# Shaping a minibinder for a bacterial deazaflavin-dependent oxidoreductase

A tryptophan on one of the target's helices gave this site its character, offering a broad indole ring for binder side chains to lean on. The target was a bacterial deazaflavin-dependent oxidoreductase of the nitroreductase family, and its partner was a 66-residue minibinder. All the structures and binding effects we will discuss were computed, not measured, and may be mistaken.

The target sequence: MSDERKPEPPILTEFHEKAKQHVVPDWIVQHLEEYDRDPEAAHYWDGSAFGGHQKTPTLLLTTRGRKTGRLITMPLIYGEDGANYVIVGSKGGAPQNPAWVFNLEADPKVQVQVVRDRFDAVARIAGGEERKRLWEMMVGVYPPYRDYQKRTEREIPVVVLTRA

The starting binder: NNEEEEEKLMKEMNHLGKMTIDEILALFKKYQLPKDIIDFVKSVPGETLSESDLEKLQPMLYPFLQ

Modelled complex:
């Protein structure tokens, strides 16, 4: 029972529509295409240019645009916390959260792909002691996150993705 | 930050290789990109980004888009 050569139609369809509309940069499109073609290899992103690891793990997150209703897919650095996946809305330490955080706050039902595993998930923003623990885990995954928090007064959101 | 503003920025990022340094700086300041990215662009000699400059800049932009 192998799905490796059969792309999922809805996610693939939305990806091609985004590429034709150029709503994401071409080098993000290239990463998404590599993820479709060779997910084991493309799952790792080389984050070493600014202090990250050469093999930094990424997942694909698809959210529904809060105002447009369009599906938008982004490759994001992730960690694992038991059966859950963890992502960070750092935006490189910019003063505002990325749009995908606003999208999942409005509609927490998201789609996730980790390597070849595609699933629906429910997103939530971690708080309190859970956030503190998960933040330190995510700094271990991508050390530059510690510097990004120093650049901004906002508390960078840590998001937990749970299989639906 | 709203979805439409991010889409506009992402569309502009496909044209960095054809923009002047001054145009890129104006774009990045408008969208409040981090200082280290703006400083990298300021450090580029000449009036435009070379292919080598673009190859260095793209990984810097990747975390900003997350």

That tryptophan was Trp27. The binder's fourth helix lay against it and reached the target's Trp45, Phe50, Tyr142 and Tyr148. The binder's first helix covered target Pro25 and presented glutamates to target Arg70 and Lys91. Each variant was made by editing the best design so far.

## 1. p.Glu6Tyr/p.Met10Gly/p.Pro34Leu

Consider p.Glu6Tyr/p.Met10Gly/p.Pro34Leu. Relative to the starting design, predicted affinity was greatly lowered. Binder Glu6 had formed a salt bridge with target Lys91, binder Met10 had rested on target Val24, Pro25 and Met74, and binder Pro34 had only grazed the surface. The variant could not be placed reliably, so its contacts were unknown. Losing a charge pair and putting glycine in a helix were both plausible costs.

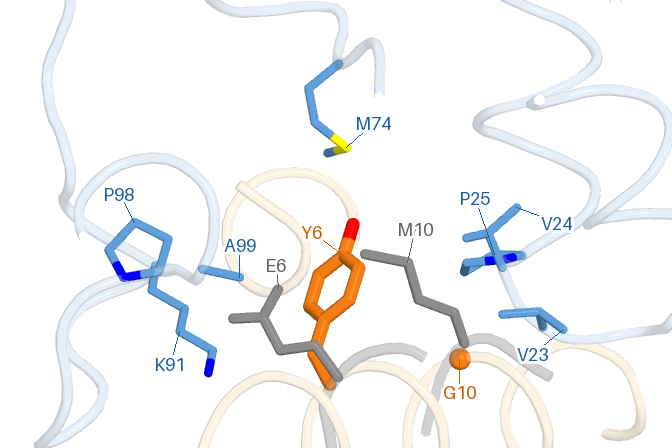
The p.Glu6Tyr/p.Met10Gly edits near target Pro25, Met74 and Lys91, with old side chains gray, new ones orange and target residues blue. In every panel, a dashed line is a polar contact in that particular model; the description keeps to bonds found in a majority of the models.

## 2. p.Pro63Tyr

Next came p.Pro63Tyr; against the starting design, modelled binding deteriorated. In the binder's fourth helix, proline had nestled against target Trp45, Tyr142 and Tyr148, with a backbone hydrogen bond to Gly92. Tyrosine kept only Trp45 of these and reached target Thr58 instead, suggesting that its ring was too large for the proline's niche.

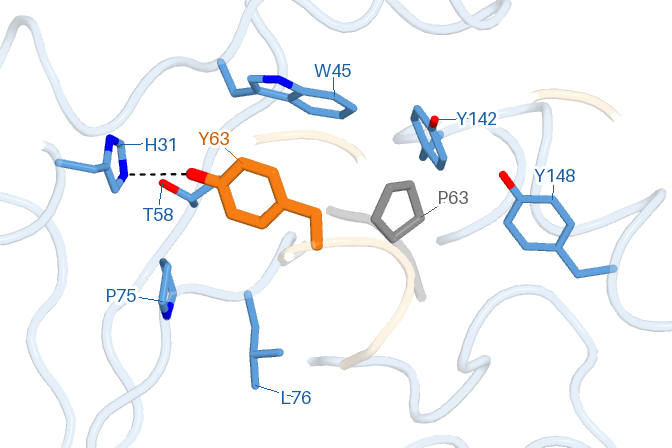
The p.Pro63Tyr edit with target Trp45, Thr58, Tyr142 and Tyr148.

## 3. p.Glu6Met/p.Asn14Gln/p.Leu61Phe

Think of p.Glu6Met/p.Asn14Gln/p.Leu61Phe as a severe downgrade to predicted binding. It removed the charge facing target Lys91, lengthened the side chain that had hydrogen-bonded to the backbone of target Asp26, and enlarged a leucine lying on target Trp27. No trustworthy arrangement of the complex emerged, so contacts could not apportion the blame.

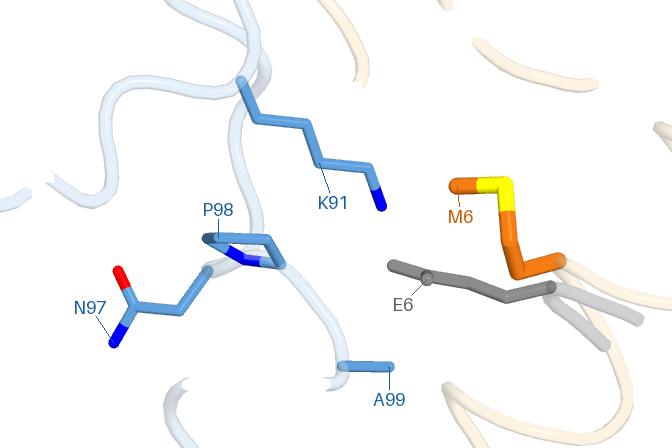
The p.Glu6Met edit with target Lys91, Pro98 and Ala99.

## 4. p.Asn1Pro/p.Glu3Asp/p.Gln66Ile

Now, when it came to p.Asn1Pro/p.Glu3Asp/p.Gln66Ile, computed binding stayed about where it was. Binder Pro1 still touched target Gln96, and binder Asp3 preserved the acid's hydrogen bonds around target Arg66, Lys67 and Thr68. At the binder's far end, Ile66 stayed on target Leu76 but gave up hydrogen bonds to Ile77 and Trp100. The combination appeared tolerable, but it was not kept.

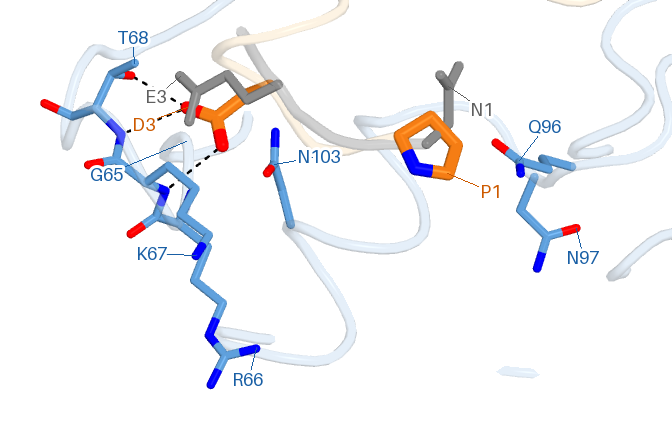
The p.Asn1Pro/p.Glu3Asp edits with target Arg66, Lys67, Thr68 and Gln96.

## 5. p.Met13Trp

The p.Met13Trp variant was built from the starting design, and it was the weaker binder in prediction. On the binder's first helix, tryptophan leaned on target Pro25 just as methionine had. The extra bulk found no new partner, although the binder's N-terminus gained contacts. These changes did not explain the decline.

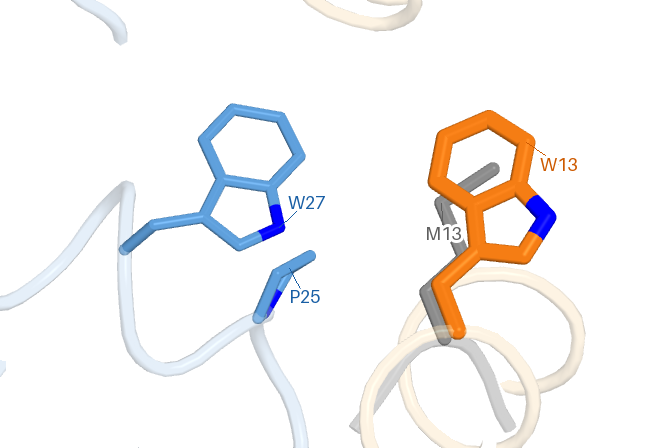
The p.Met13Trp edit with target Pro25 and Trp27.

## 6. p.Tyr62Phe

Consider p.Tyr62Phe. Relative to the starting design, predicted affinity was raised. The tyrosine, in the binder's fourth helix, had sat among target Trp27, Ile28, His31, Trp45 and Pro75, hydrogen-bonding to His31. Phenylalanine gave up that bond and settled against target Trp27, Trp45, Thr58 and Pro75. Burying a hydroxyl means stripping away its water, and in this largely nonpolar pocket the hydrogen bond may not have repaid the cost. The edit was carried forward.

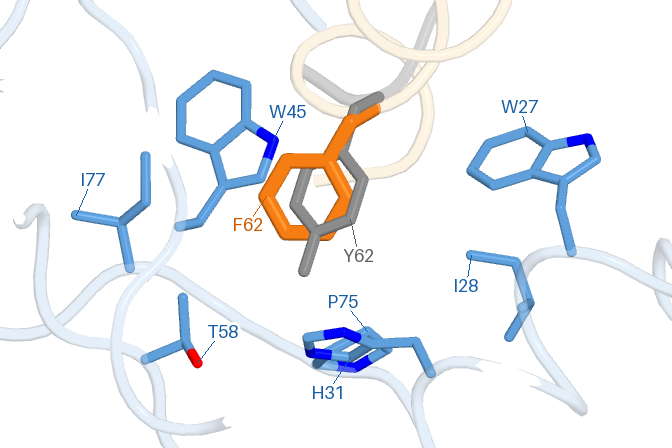
The p.Tyr62Phe edit with target Trp27, His31, Trp45 and Pro75.

## 7. p.Asn2Pro/p.Leu33Val/p.Gln58Lys

Next came p.Asn2Pro/p.Leu33Val/p.Gln58Lys; against the best design so far, modelled binding improved. The partners were unchanged: binder position 2 met target Phe102, binder position 58 met target Trp27, and binder loop position 33 had no lasting contact. Proline often suits the start of a helix, and lysine can lie along an indole ring, but neither idea was tested alone. All three edits were kept.

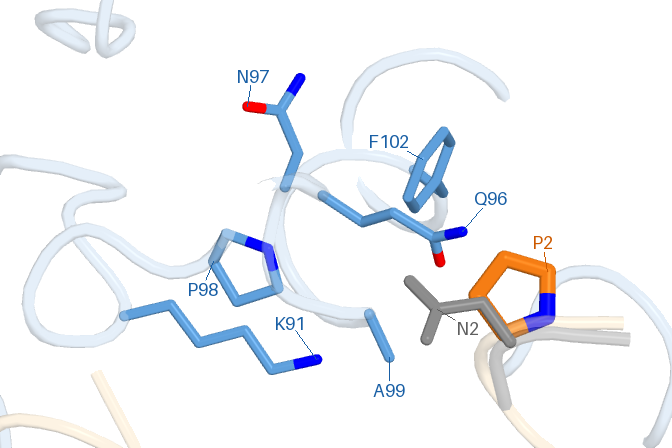
The p.Asn2Pro edit with target Gln96, Ala99 and Phe102.

## 8. p.Asn1Ser/p.Pro59Ala/p.Pro63Val

Think of p.Asn1Ser/p.Pro59Ala/p.Pro63Val as an upgrade to expected binding. Serine stayed on target Lys67, and alanine on target Phe50. Valine lost the backbone bond to target Gly92 but touched Tyr142 as well as Trp45 and Tyr148. Meanwhile, binder Glu3 traded hydrogen bonds to the target backbone for contact with target Ala99 and Phe102. Replacing the prolines may have steadied the binder's fourth helix, though no edit could claim the credit alone. All three were carried forward.

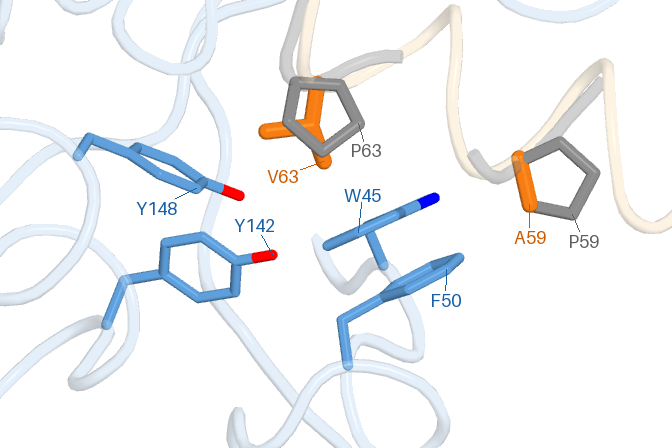
The p.Pro59Ala/p.Pro63Val edits with target Trp45, Phe50, Tyr142 and Tyr148.

## 9. p.Met13Trp

The p.Met13Trp variant was built again, now from the updated design, and was predicted to be the weaker binder. Either side chain touched target Pro25 and Trp27, but binder Glu3 shifted, losing the salt bridge it had by then formed with target Arg66. A decline in both backgrounds suggested that flexible methionine fitted this spot better than a rigid ring system.

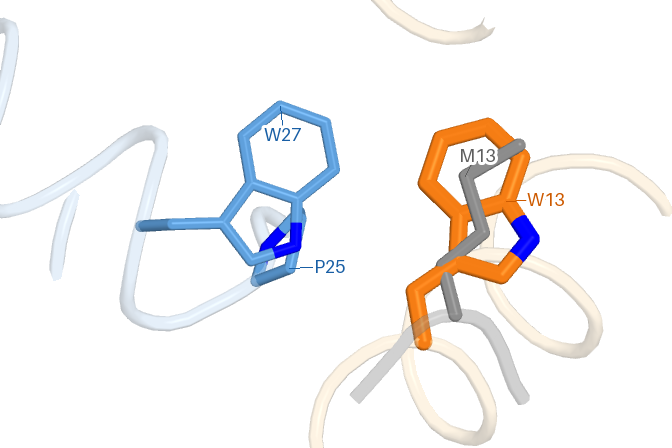
The p.Met13Trp edit beside target Pro25 and Trp27.

## 10. p.Glu3Arg/p.Glu7Pro/p.Asn14Gln

Now, when it came to p.Glu3Arg/p.Glu7Pro/p.Asn14Gln, computed binding got much worse. Binder Arg3 put a positive charge beside target Arg66, where there had been a salt bridge. Binder Pro7 gave up the bridge to target Arg70 and may have bent the first helix. Binder Gln14 stayed near target Pro25 and Asp26. The likeliest reading was that this basic patch preferred acidic partners.

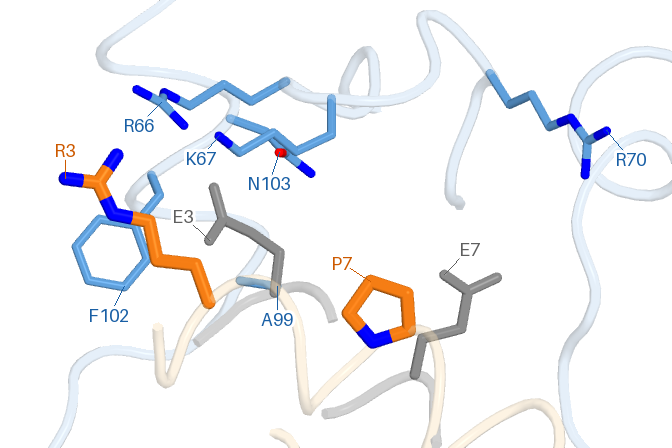
The p.Glu3Arg/p.Glu7Pro edits with target Arg66, Lys67 and Arg70.

## 11. p.Glu3Trp/p.Pro34His/p.Lys58Ala

Consider p.Glu3Trp/p.Pro34His/p.Lys58Ala. Relative to the best design so far, predicted affinity fell sharply. Tryptophan retained the glutamate's contact with target Ala99 and Phe102 but could form no salt bridge with Arg66. The binder's loop position 34 switched from target Gly92 to Arg151, while alanine still touched target Trp27. Packing alone seemed a poor substitute for the acid, although the other edits may have contributed.

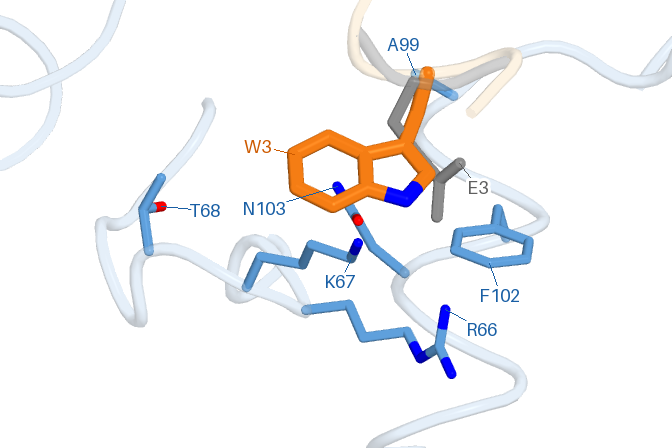
The p.Glu3Trp edit with target Arg66, Ala99 and Phe102.

## 12. p.Glu6Val/p.Met13Trp/p.Gln66Val

Next came p.Glu6Val/p.Met13Trp/p.Gln66Val; modelled binding deteriorated badly. Binder Val6 lost target Lys91 and Ala99, binder Trp13 had no stable partner, and binder Glu3 let go of target Arg66, as though the first helix had loosened. The terminal valine lay against target Met74, Pro75 and Leu76 without the hydrogen bond to Ile77. Since the tryptophan had already fared poorly alone, the lost charge was not the only suspect.

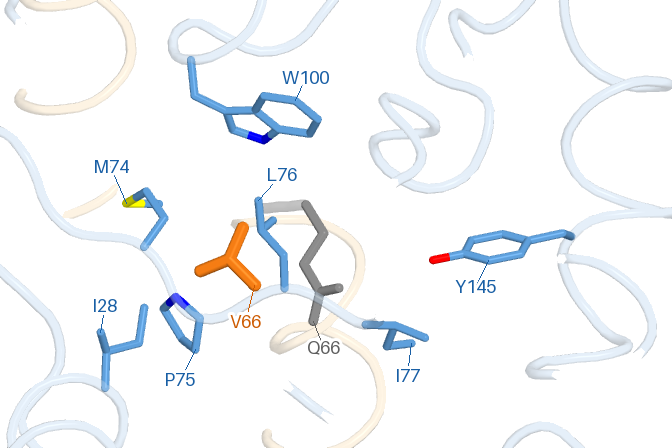
The p.Gln66Val edit with target Met74, Pro75, Leu76 and Ile77.

## 13. p.Pro2Trp/p.Glu3Gly/p.Phe62Tyr

Think of p.Pro2Trp/p.Glu3Gly/p.Phe62Tyr as a major downgrade to predicted binding. Binder position 2 moved from target Phe102 to Gln96, and glycine left nothing to pair with target Arg66. Tyrosine restored the hydrogen bond to target His31, but in doing so reversed an earlier favorable edit. Any of the three could have added to the loss.

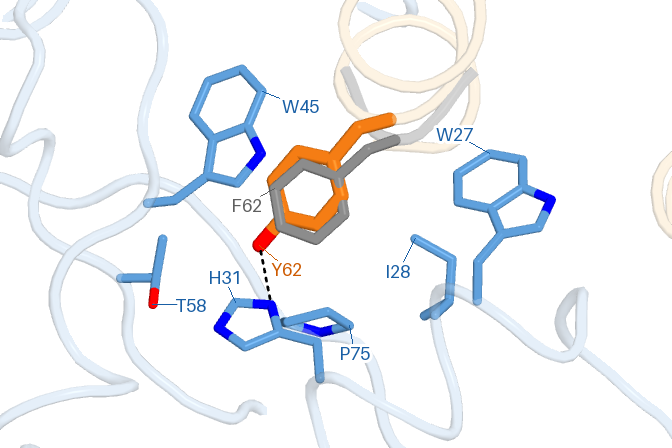
The p.Phe62Tyr edit with target Ile28, His31, Trp45 and Pro75.

## 14. p.Val63Lys

Now, when it came to p.Val63Lys, computed binding got worse. Lysine kept the valine's contacts with target Trp45 and Tyr142 but lost Tyr148. Together with the earlier tyrosine at this binder position, it suggested that the aromatic niche preferred a compact nonpolar side chain to a long or bulky one.

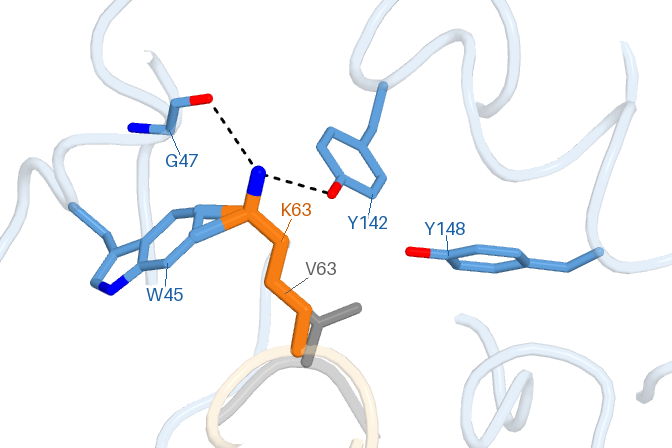
The p.Val63Lys edit with target Trp45, Tyr142 and Tyr148.

## 15. p.Leu61Phe

The p.Leu61Phe variant was built from the best design so far, and it was expected to bind more weakly. Both side chains rested on target Trp27, but the neighboring binder Phe62 lost touch with target Ile28. The larger ring may have nudged the fourth helix, and new contacts at the binder's C-terminus apparently did not compensate.

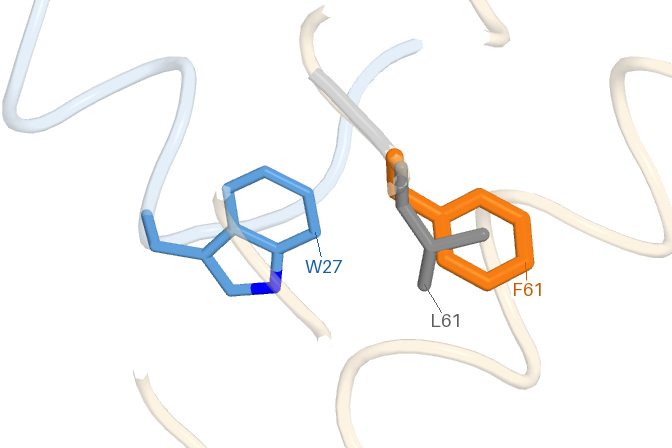
The p.Leu61Phe edit with target Trp27.

## 16. p.Glu3Leu/p.Lys58Phe/p.Gln66Val

Consider p.Glu3Leu/p.Lys58Phe/p.Gln66Val. Predicted affinity dropped far below that of the best design so far. Leucine held target Ala99 but lost Arg66 and Phe102. Phenylalanine took lysine's place on target Trp27, and valine kept target Leu76 without the glutamine's hydrogen bonds. Binder Phe62 also slipped off target Ile28 and His31. The greasier surface seemed to sacrifice polar pairings for little in return.

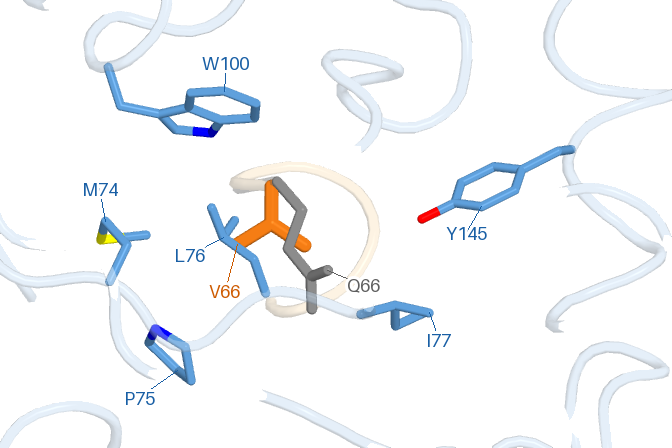
The p.Gln66Val edit with target Leu76, Ile77 and Trp100.

## 17. p.Glu7Gln/p.Met13Ser/p.Lys58Asp

Next came p.Glu7Gln/p.Met13Ser/p.Lys58Asp; modelled binding deteriorated steeply. Neutral glutamine lost the salt bridge to target Arg70, and serine only brushed target Pro25, where methionine had covered both Pro25 and Trp27. Aspartate gained a hydrogen bond to target Trp27, which was presumably outweighed by the losses along the binder's first helix.

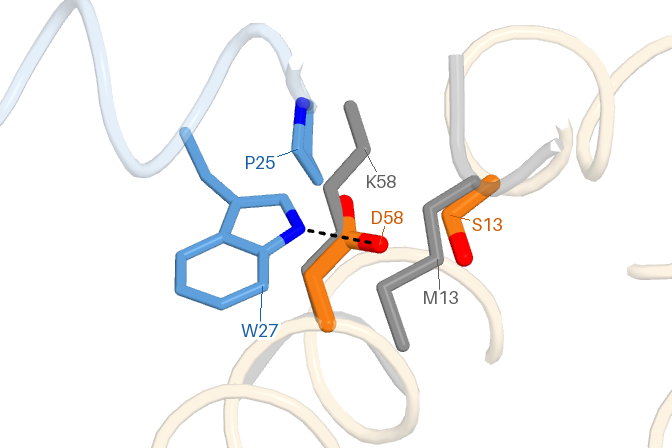
The p.Met13Ser/p.Lys58Asp edits with target Pro25 and Trp27.

## 18. p.Glu4Asp/p.Glu6Tyr/p.Lys56Phe

Think of p.Glu4Asp/p.Glu6Tyr/p.Lys56Phe as a large downgrade to expected binding. Binder Asp4 scarcely reached target Lys67, while binder Phe56 gained packing against target Ala49 and Phe50. Binder Tyr6 stayed on target Ala99 but surrendered the salt bridge to Lys91 and the hydrogen bond to the Ala99 backbone. That missing acid was again a likely cause, though not an isolated one.

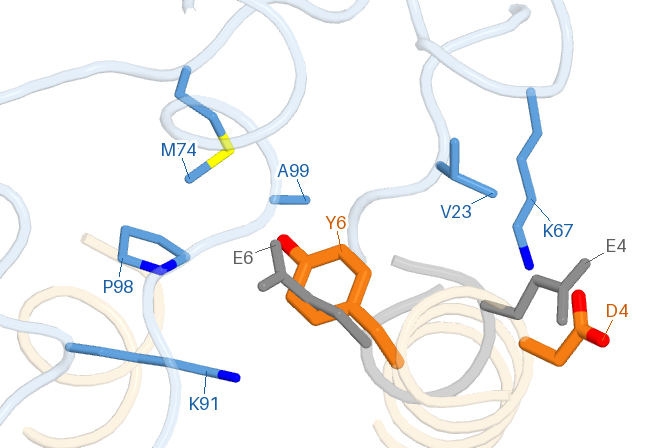
The p.Glu4Asp/p.Glu6Tyr edits with target Lys67, Lys91 and Ala99.

## 19. p.Glu6Ile/p.Asp36Glu/p.Leu61Gln

Now, when it came to p.Glu6Ile/p.Asp36Glu/p.Leu61Gln, computed binding got far worse. In the binder's third helix, Glu36 preserved the salt bridge to target Arg151, and binder Gln61 added a hydrogen bond to target Trp27. However, binder Ile6 lost target Lys91 and Ala99, and binder Glu3 came away from target Arg66, Ala99 and Phe102. As with valine at position 6, the first helix appeared to lose its hold.

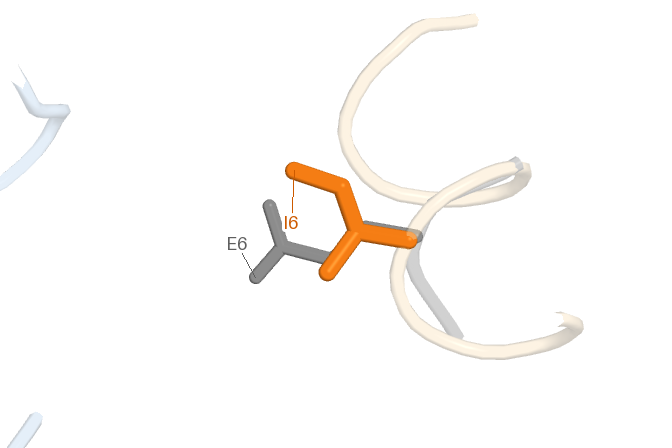
The p.Glu6Ile edit, with the old binder laid onto the new pose and no target residue near enough to draw.

## What the predictions favored

The best design overall was variant 8, carrying p.Asn1Ser/p.Asn2Pro/p.Leu33Val/p.Gln58Lys/p.Pro59Ala/p.Tyr62Phe/p.Pro63Val. It was predicted to bind far better than the start, with a confidently modelled interface.

Its sequence: SPEEEEEKLMKEMNHLGKMTIDEILALFKKYQVPKDIIDFVKSVPGETLSESDLEKLKAMLFVFLQ

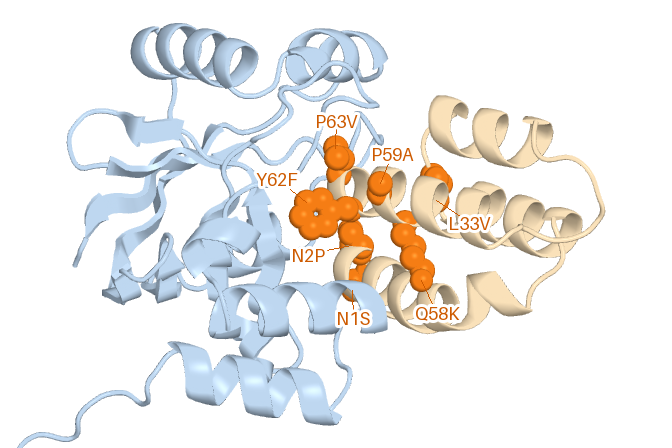
The whole final complex, with the target pale blue, the binder pale orange and side chains that differ from the start as orange spheres.

So what did this target want? On the binder's first helix, the predictions favored acids at positions 3, 6 and 7, facing target Arg66, Lys91 and Arg70 respectively. Every variant that removed one of those charges fared far worse, although always alongside other edits, while aspartate at position 3 appeared tolerable. Binder Met10, Met13 and Asn14 covered the area around target Pro25, and an acid at binder position 36 paired with target Arg151.

On the binder's fourth helix, the predictions favored nonpolar side chains of well-matched size: leucine at 61 against target Trp27, phenylalanine at 62 among target Ile28, His31, Trp45 and Pro75, and a compact residue such as valine at 63 against target Trp45, Tyr142 and Tyr148. In the binder, they argued against tryptophan at 13, phenylalanine at 61, tyrosine at 62, tyrosine or lysine at 63, and trading the first helix's salt bridges for hydrophobic bulk.